# Designing a minibinder for ATP synthase subunit delta

The target is F0F1 ATP synthase subunit delta from an unclassified Spiroplasma.

Target sequence: MIQNWAWALLKLGQEEKQLDIMSKQSIHLIKLFFEYPRIIDILSTHNLEKQKQRKIIDKIFQDKANDIFVNFFKLLIDRNNFRQVRLILKVFRNLCNERANVFYGIVFSTIKLQQEVIDKIEKKIGKILQQKVELVNKIDLSLIAGIKVKVQDQIFDGSIKGRLLAMKRNIENK

Starting binder sequence: MSKDNFTDEDVEEEVERFMRWLENEGYYAPLEKYATPSKPSFKGMSKYDLLKLYFDNGDFDKKR

Structure prediction before any mutation:
């Protein structure tokens, strides 16, 4: 059942050519639903009319999320399956990763990185992993090494610092 | 009262609290980056109806 929901979402996302966008957004949707489970209780209770729950979805997410997700959440409500939304989205993201052949990760840094720097890190990590990598930057002031990259369950700390210093040296020798 | 007995006022308060939480934690910015406006599907059916069709006829239900 969970896999059938995720597959339906994948199929429509693929047909609409929006899997890239949906996969990236799903990271944040999964996190917010795990961090604020009470909203799931409200959207799953049988003590509210489903029309009211669908209006709540619109109030929270309309124009804030991909419209395929907005429609999907309403369908889950109508089928009494919204309580499973977190697991469904996790399976959906895994299916997207397998199909897109792209690894998603986070680059932690003490300062905000320019996109050009992020692109260079993505290329270096992608060469190491032999996969396309897409990273989001998050600030972590507790870092000792200056940057840390987490992709899947792998952490790239000190080993990438040397490669970034090599790139910096090439720029400075102009 | 149990938490399964939500009054309309309780629901409205919790939804507003959740939306404020989303804004304060910075969730809306990355969500909006990938938001799309509501558009008809290229097949002429609503996206809701397509998802319903795909779930009801999903190939996973045919695996043994």
């Amino acid at each position: 059942m969970i896999q059938n929901w995720a597959w339906a979402l994948l199929k429509l996302g693929q047909e609409e050519k929006q899997l890239d966008i949906m996969s990236k957004q799903s990271i944040h949707l999964i996190k917010l639903f795990f961090e604020y489970p009470r909203i799931i209780d409200i959207l799953s209770t049988h003590n509210l009319e489903k029309q009211k729950q669908r209006k709540i979805i619109d109030k929270i997410f309309q124009d804030k999320a991909n419209d395929i997700f907005v429609n999907f959440f309403k369908l889950l409500i109508d089928r009494n399956n919204f309580r499973q939304v977190r697991l469904i989205l996790k399976v959906f993201r895994n299916l997207c990763n397998e199909r897109a052949n792209v690894f998603y990760g986070i680059v932690f840094s003490t300062i905000k990185l320019q996109q050009e720097v992020i692109d260079k890190i993505e290329k270096k990590i992608g060469k190491i992993l032999q996969q396309k990598v897409e990273l989001v930057n998050k600030i972590d002031l507790s870092l000792i090494a200056g940057i840390k990259v987490k992709v899947q369950d792998q952490i790239f700390d000190g080993s990438i610092k040397g490669r970034l210093l090599a790139m910096k040296r090439n720029i400075e020798n102009k | 009262m149990s938490k399964d007995n939500f009054t309309d006022e309780d629901v409205e308060e919790e939804v507003e609290r959740f939306m404020r939480w989303l804004e304060n934690e910075g969730y809306y910015a990355p969500l909006e980056k990938y938001a799309t406006p509501s558009k008809p599907s290229f097949k002429g059916m609503s996206k809701y109806d397509l998802l319903k069709l795909y779930f009801d006829n999903g190939d996973f239900d045919k695996k043994r």

All structures and outcomes here are computed predictions, and none has been confirmed by experiment.

## The binder's third helix and flanking loops

Binder F55, in the third helix, rests against target M1, N4 and W5. Is F55L predicted to outperform the starting design? Yes, it outperforms it, and the mutation is kept. Leucine still meets target N4 and W5, suggesting that a smaller hydrophobic group fits here more easily than a ring.

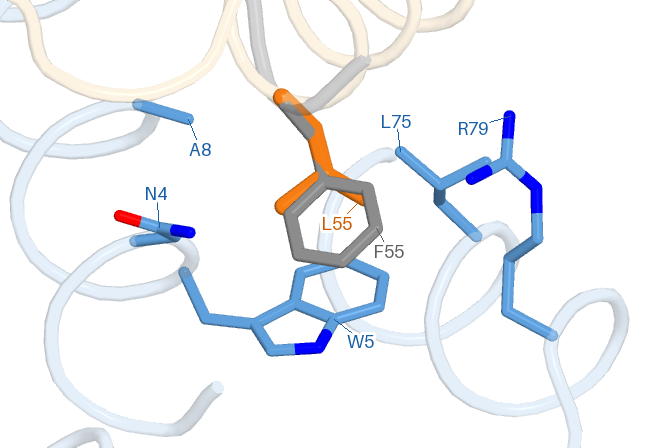
F55L near target N4, W5, A8, L75 and R79, with the old side chain gray, the new one orange and target residues blue. Each close-up shows one of several predicted models, with close polar atoms joined by dashes; some don't hold up in repeat predictions, and the text doesn't count them.

Binder K39, in a loop, hydrogen-bonds through its backbone to target D67. Would K39M be a step backward? Yes, predicted binding worsens, so lysine stays. The backbone bond survives, but methionine lacks the positive charge that may suit the acidic D67.

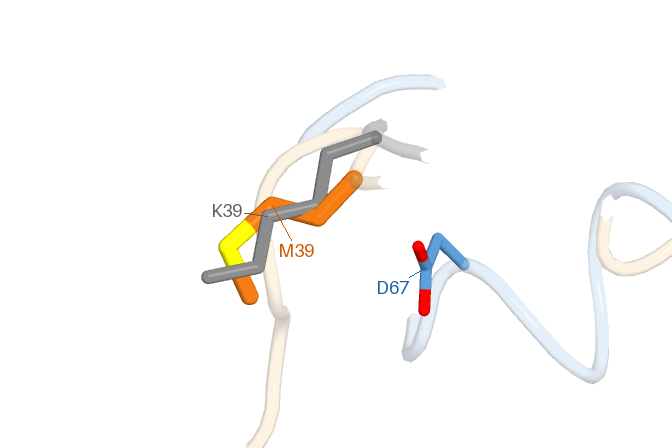
K39M beside target D67.

Binder F60, in the tail, lies against target W7. Is the binder expected to be worse after F60Y? No, it binds about the same in the model, and the mutant is set aside. Tyrosine keeps the ring contact, and its hydroxyl seems to add little.

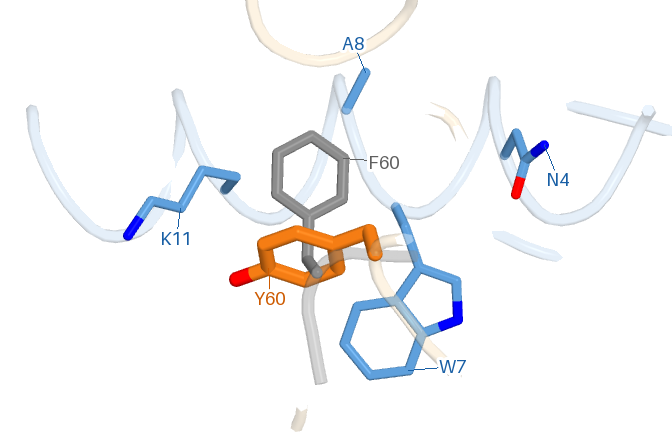
F60Y near target N4, W7, A8 and K11.

## The second helix and the tail

Binder P30, in the second helix, touches target H28. Does P30E outperform the best design so far? Yes, it is predicted to bind better, and it joins F55L. Glutamate also touches H28, and no new contact explains the gain. Removing proline may steady the helix.

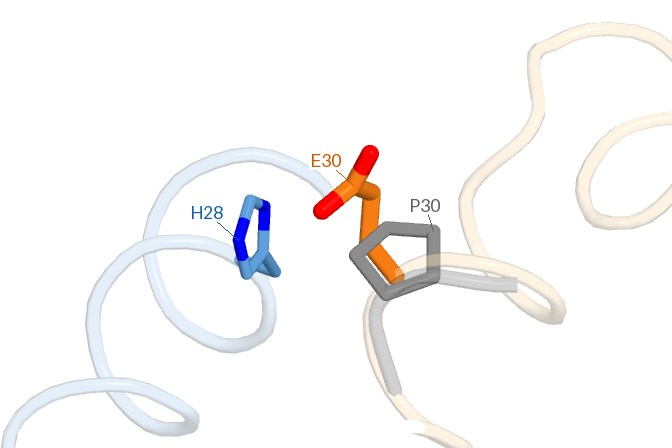
P30E beside target H28.

Binder Y28 hydrogen-bonds to the backbone of target I60 and leans on target K64. Would Y28K be a step backward? Yes, modelled binding weakens, and tyrosine stays. Lysine still touches K64, but the hydrogen bond disappears, as does binder E32's salt bridge to K64. Losing the ring and its hydroxyl is a likely cause.

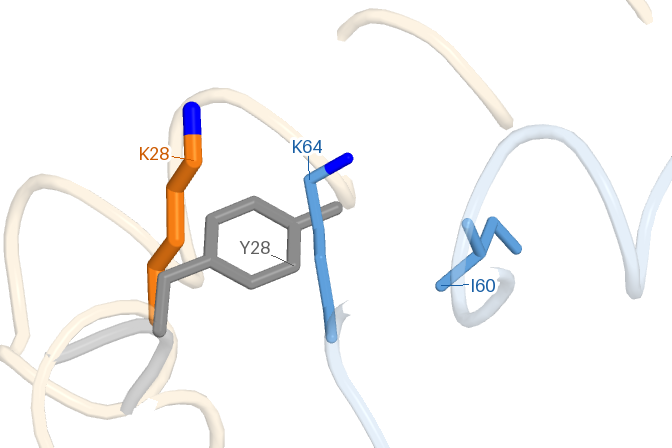
Y28K near target I60 and K64.

Binder D59, in the tail, has no lasting contact with the target. Is the binder worse after D59E? No, predicted binding is about the same, and aspartate stays. The longer acid finds no partner either.

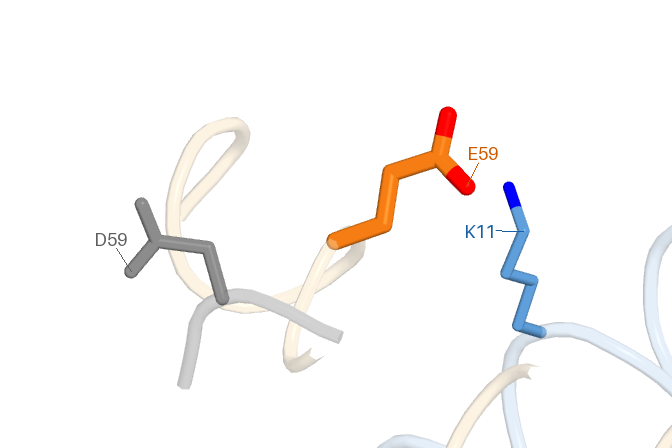
D59E near target K11.

## Across the three helices

Binder E16, in the first helix, forms a salt bridge with target K59, and binder Y28 meets target I60 and K64. Binder L51, in the third helix, nestles among target A8, L9, L12, N71 and F72. Does E16D/Y28A/L51V outperform the best design so far? No, it is predicted to underperform by a wide margin and is dropped.

Aspartate keeps the salt bridge, but alanine loses the bond to I60, and valine trades all of leucine's contacts for target L75. Shrinking two well-seated side chains probably hurts, though their effects cannot be separated.

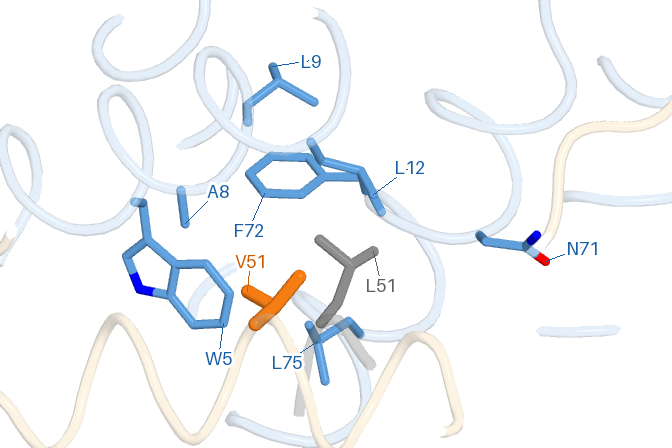
L51V near target W5, A8, L9, L12, N71, F72 and L75.

Binder M19 lies on target K59 and I60, and binder L51 fills its largely hydrophobic site. Binder Y54 covers target A8, K11, L12 and E15, hydrogen-bonding to E15. Would M19Q/L51V/Y54R be a step backward? Yes, computed binding worsens, and all three are discarded.

Glutamine leaves I60 but bonds to the backbone of K59. Valine retains only L12, and arginine merely grazes K11 and E15. Thinner packing along the third helix is a plausible cause, without any one mutation being singled out.

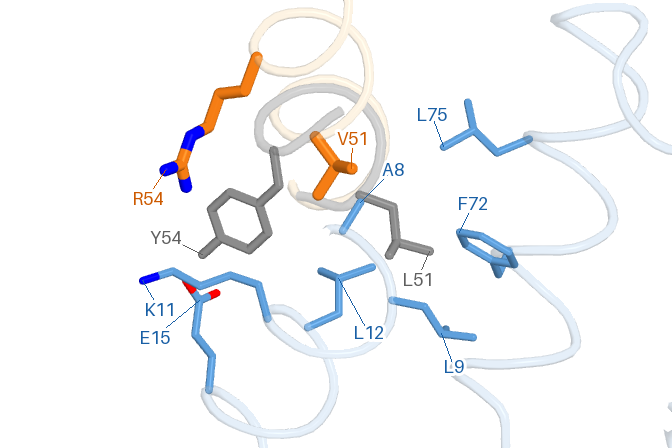
L51V and Y54R near target A8, L9, K11, L12, E15, F72 and L75.

## Around target W7, K64 and Q25

Binder K63, in the tail, only brushes target W7. Is the binder worse after K63L? No, it is predicted to bind about the same, and lysine remains. Leucine settles against W7, so an added hydrophobic contact need not bring a gain.

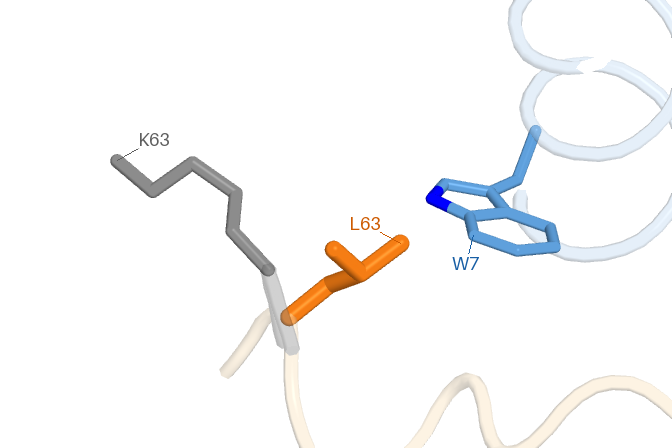
K63L beside target W7.

Binder F60 still rests on target W7. With P30E now present, does F60Y outperform the best design so far? No, they perform alike in the prediction, and phenylalanine remains. This time tyrosine has no stable target contact, suggesting that the tail contributes little.

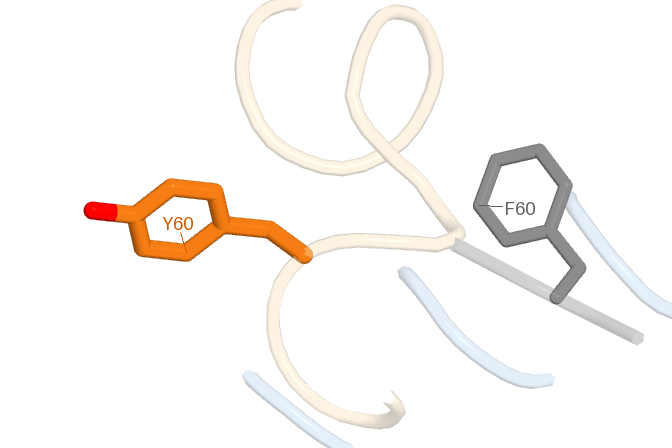
F60Y, with the old binder overlaid on the new pose and no target residue close enough to show.

Binder E32, in the second helix, touches target K64 and forms a salt bridge with it. Would E32R be a step backward? No, the prediction is more like standing still, and glutamate stays. Arginine hardly reaches K64, so the bridge appears dispensable, and its loss is unlikely to explain the Y28K result.

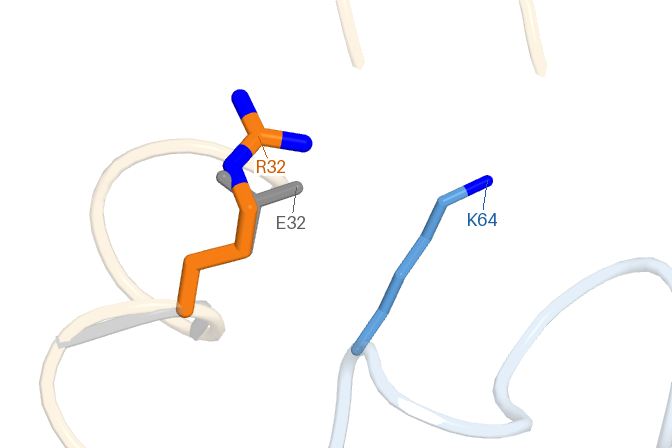
E32R beside target K64.

Binder Y34, in the same helix, lies across target I21, K24 and Q25. Is the binder worse after Y34Q? No, modelled binding is about the same, and the mutation is not kept. Glutamine reaches the same residues, so this partly polar patch seems not to need a ring.

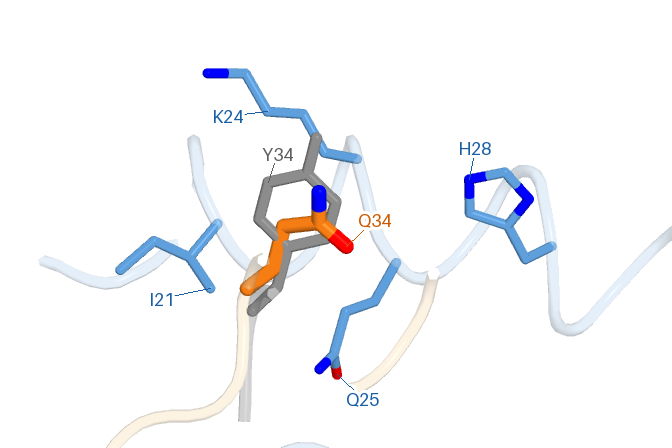
Y34Q near target I21, K24, Q25 and H28.

## The central loop and its neighbors

In the central loop, binder S38 and F42 lightly touch target D67 and E16, respectively, while binder F60 rests on target W7. Does S38D/F42R/F60Y outperform the best design so far? Yes, it is predicted to bind better, and all three mutations are carried forward.

Aspartate hydrogen-bonds to target N71 despite sitting near the like-charged D67. Arginine only skims E16, and tyrosine stays on W7. Binder T36 gains hydrogen bonds to the backbones of target A65 and D67, and binder K39's backbone bonds to D67. Since F60Y alone made no difference, a better-seated loop is a reasonable inference, but neither loop mutation is tested alone.

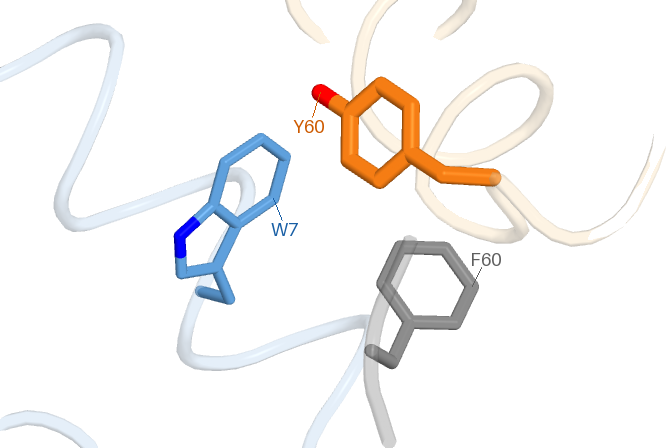
F60Y beside target W7, with the old binder overlaid on the new pose.

Binder L50, in the third helix, sits against target L12. Would L50R be a step backward? Yes, predicted binding worsens, and leucine stays. Arginine still touches L12 and adds salt bridges to target E15 and E16, but binder T36 loses its bonds to the target backbone. The new charge pairs apparently fail to repay a disturbed fit.

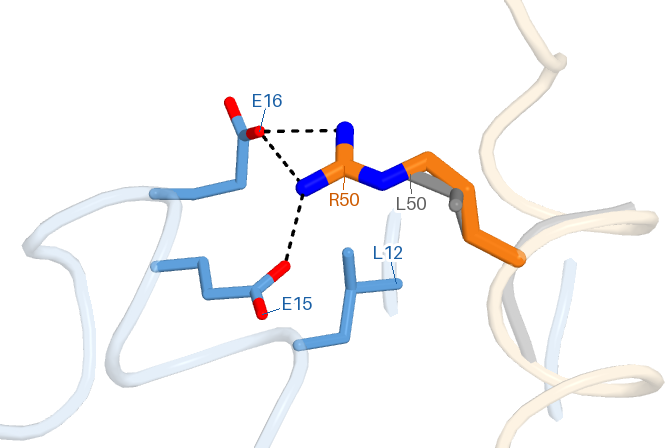
L50R near target L12, E15 and E16.

Binder P37, in the central loop, just grazes target D63 and D67. Is the binder worse after P37K? No, it is expected to bind about the same, and proline remains. Lysine is just as loosely engaged and forms no salt bridge with either acid.

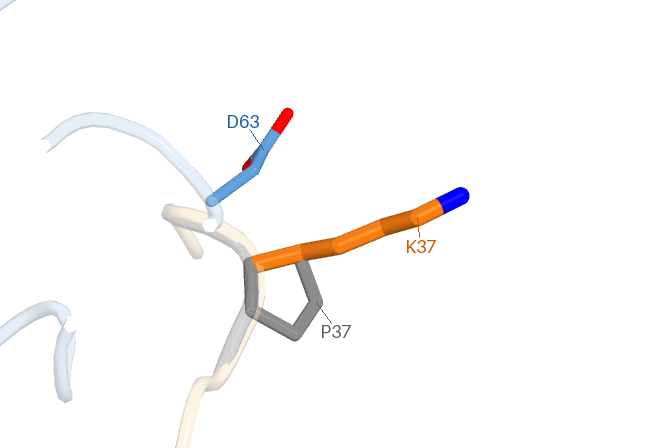
P37K near target D63.

## The chain ends and the first helix

Binder K63 now has no persistent target contact. Does K63L outperform the best design so far in this setting? No, they are predicted to perform alike, and lysine again stays. Leucine reaches target Q3 and W7, but packing at this edge seems to count for little.

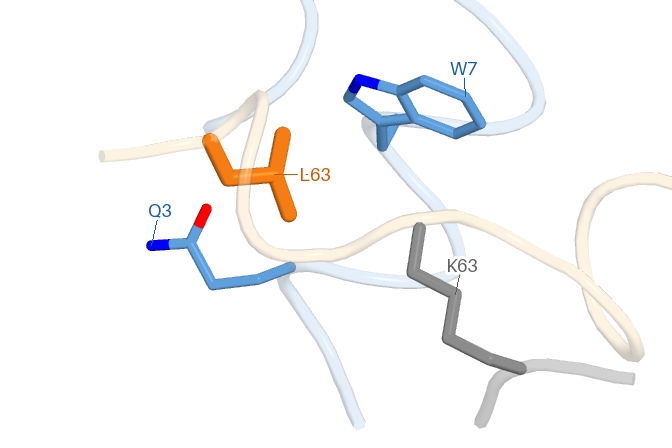
K63L near target Q3 and W7, with the old binder overlaid on the new pose.

Binder M19 contacts target K59 and I60, while binder K63 and R64 have no firm partners. Would M19Q/K63L/R64Q be a step backward? No, computed binding stands still, and the mutant is set aside. Binder Q19 swaps contact with I60 for a hydrogen bond to K59's backbone, L63 meets target W7, and Q64 remains free. This hints that L51V or Y54R mattered more than M19Q in their earlier combination.

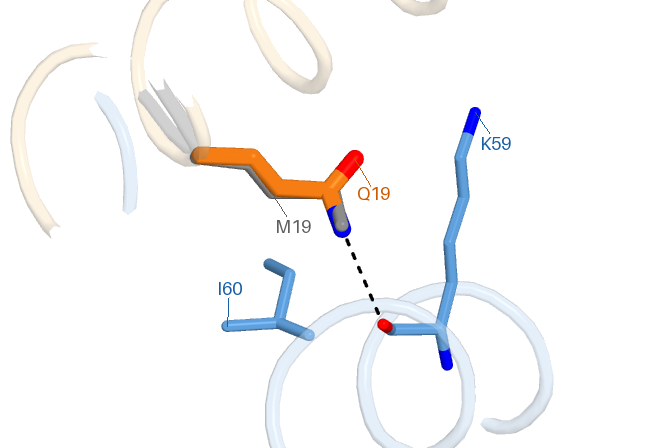
M19Q near target K59 and I60.

Binder D59 now brushes target N4. Is the binder worse after D59E? No, predicted binding is about the same, and aspartate is retained. Glutamate makes no lasting contact, again consistent with an undemanding position.

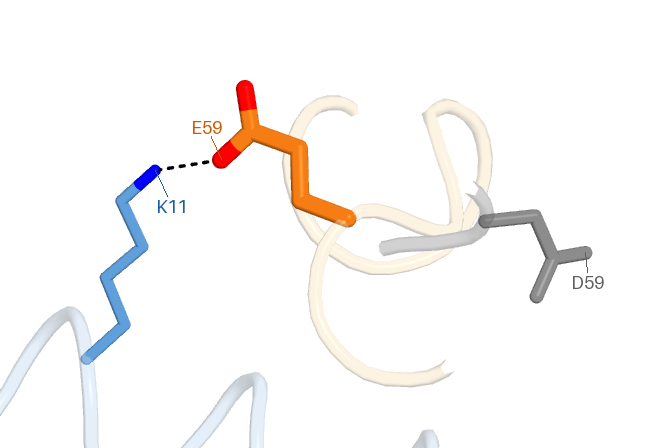
D59E near target K11, with the old binder overlaid on the new pose.

Binder S2, at the loose N-terminus, has no regular target contact. Does S2P outperform the best design so far? No, they perform alike in the model, and serine stays. Proline also remains clear of the target, which probably explains the tie.

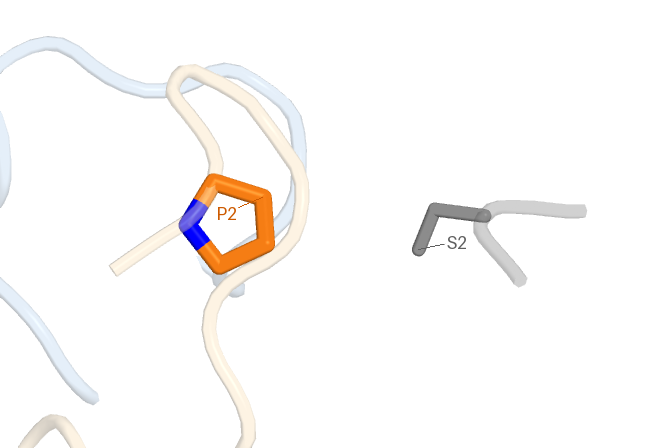
S2P, with the old binder overlaid on the new pose and no target residue close enough to show.

## What this target wants from a binder

The best design overall carries P30E/S38D/F42R/F55L/F60Y. It is predicted to bind far better than the start, with a confidently modelled interface.

Final binder sequence: MSKDNFTDEDVEEEVERFMRWLENEGYYAELEKYATPDKPSRKGMSKYDLLKLYLDNGDYDKKR

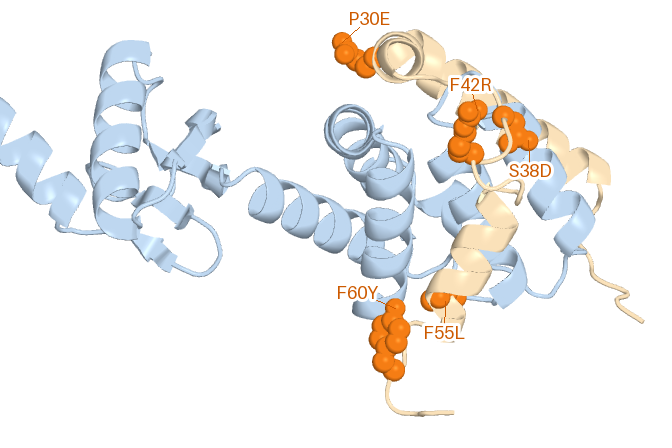
The final complex, with the target pale blue, the binder pale orange and the mutated side chains as orange spheres.

The predictions favor hydrophobic packing along the binder's third helix: L50 on target L12, L51 among target L9, L12 and F72, and leucine over phenylalanine at 55, beside target W5. Binder Y54 adds a ring and a bond to target E15, though the evidence for L51 and Y54 comes only from combined mutations.

In the second helix, they favor Y28, bonded to target I60's backbone, and glutamate over proline at 30. In the central loop, they favor K39 and a hydrogen-bonded fit along target A65, D67 and N71, seen with D38 and R42 together. Binder V15, F18, W21 and L22 cover the patch around target L32, Y36, I56 and I60 in the model, but are never varied.

The predictions argue against shrinking the well-packed side chains at 28 and 51, removing the charge at 39, or putting arginine at 50 for extra salt bridges. The substitutions tried alone at binder 32, 34, 37 and the chain ends leave predicted binding about where it was.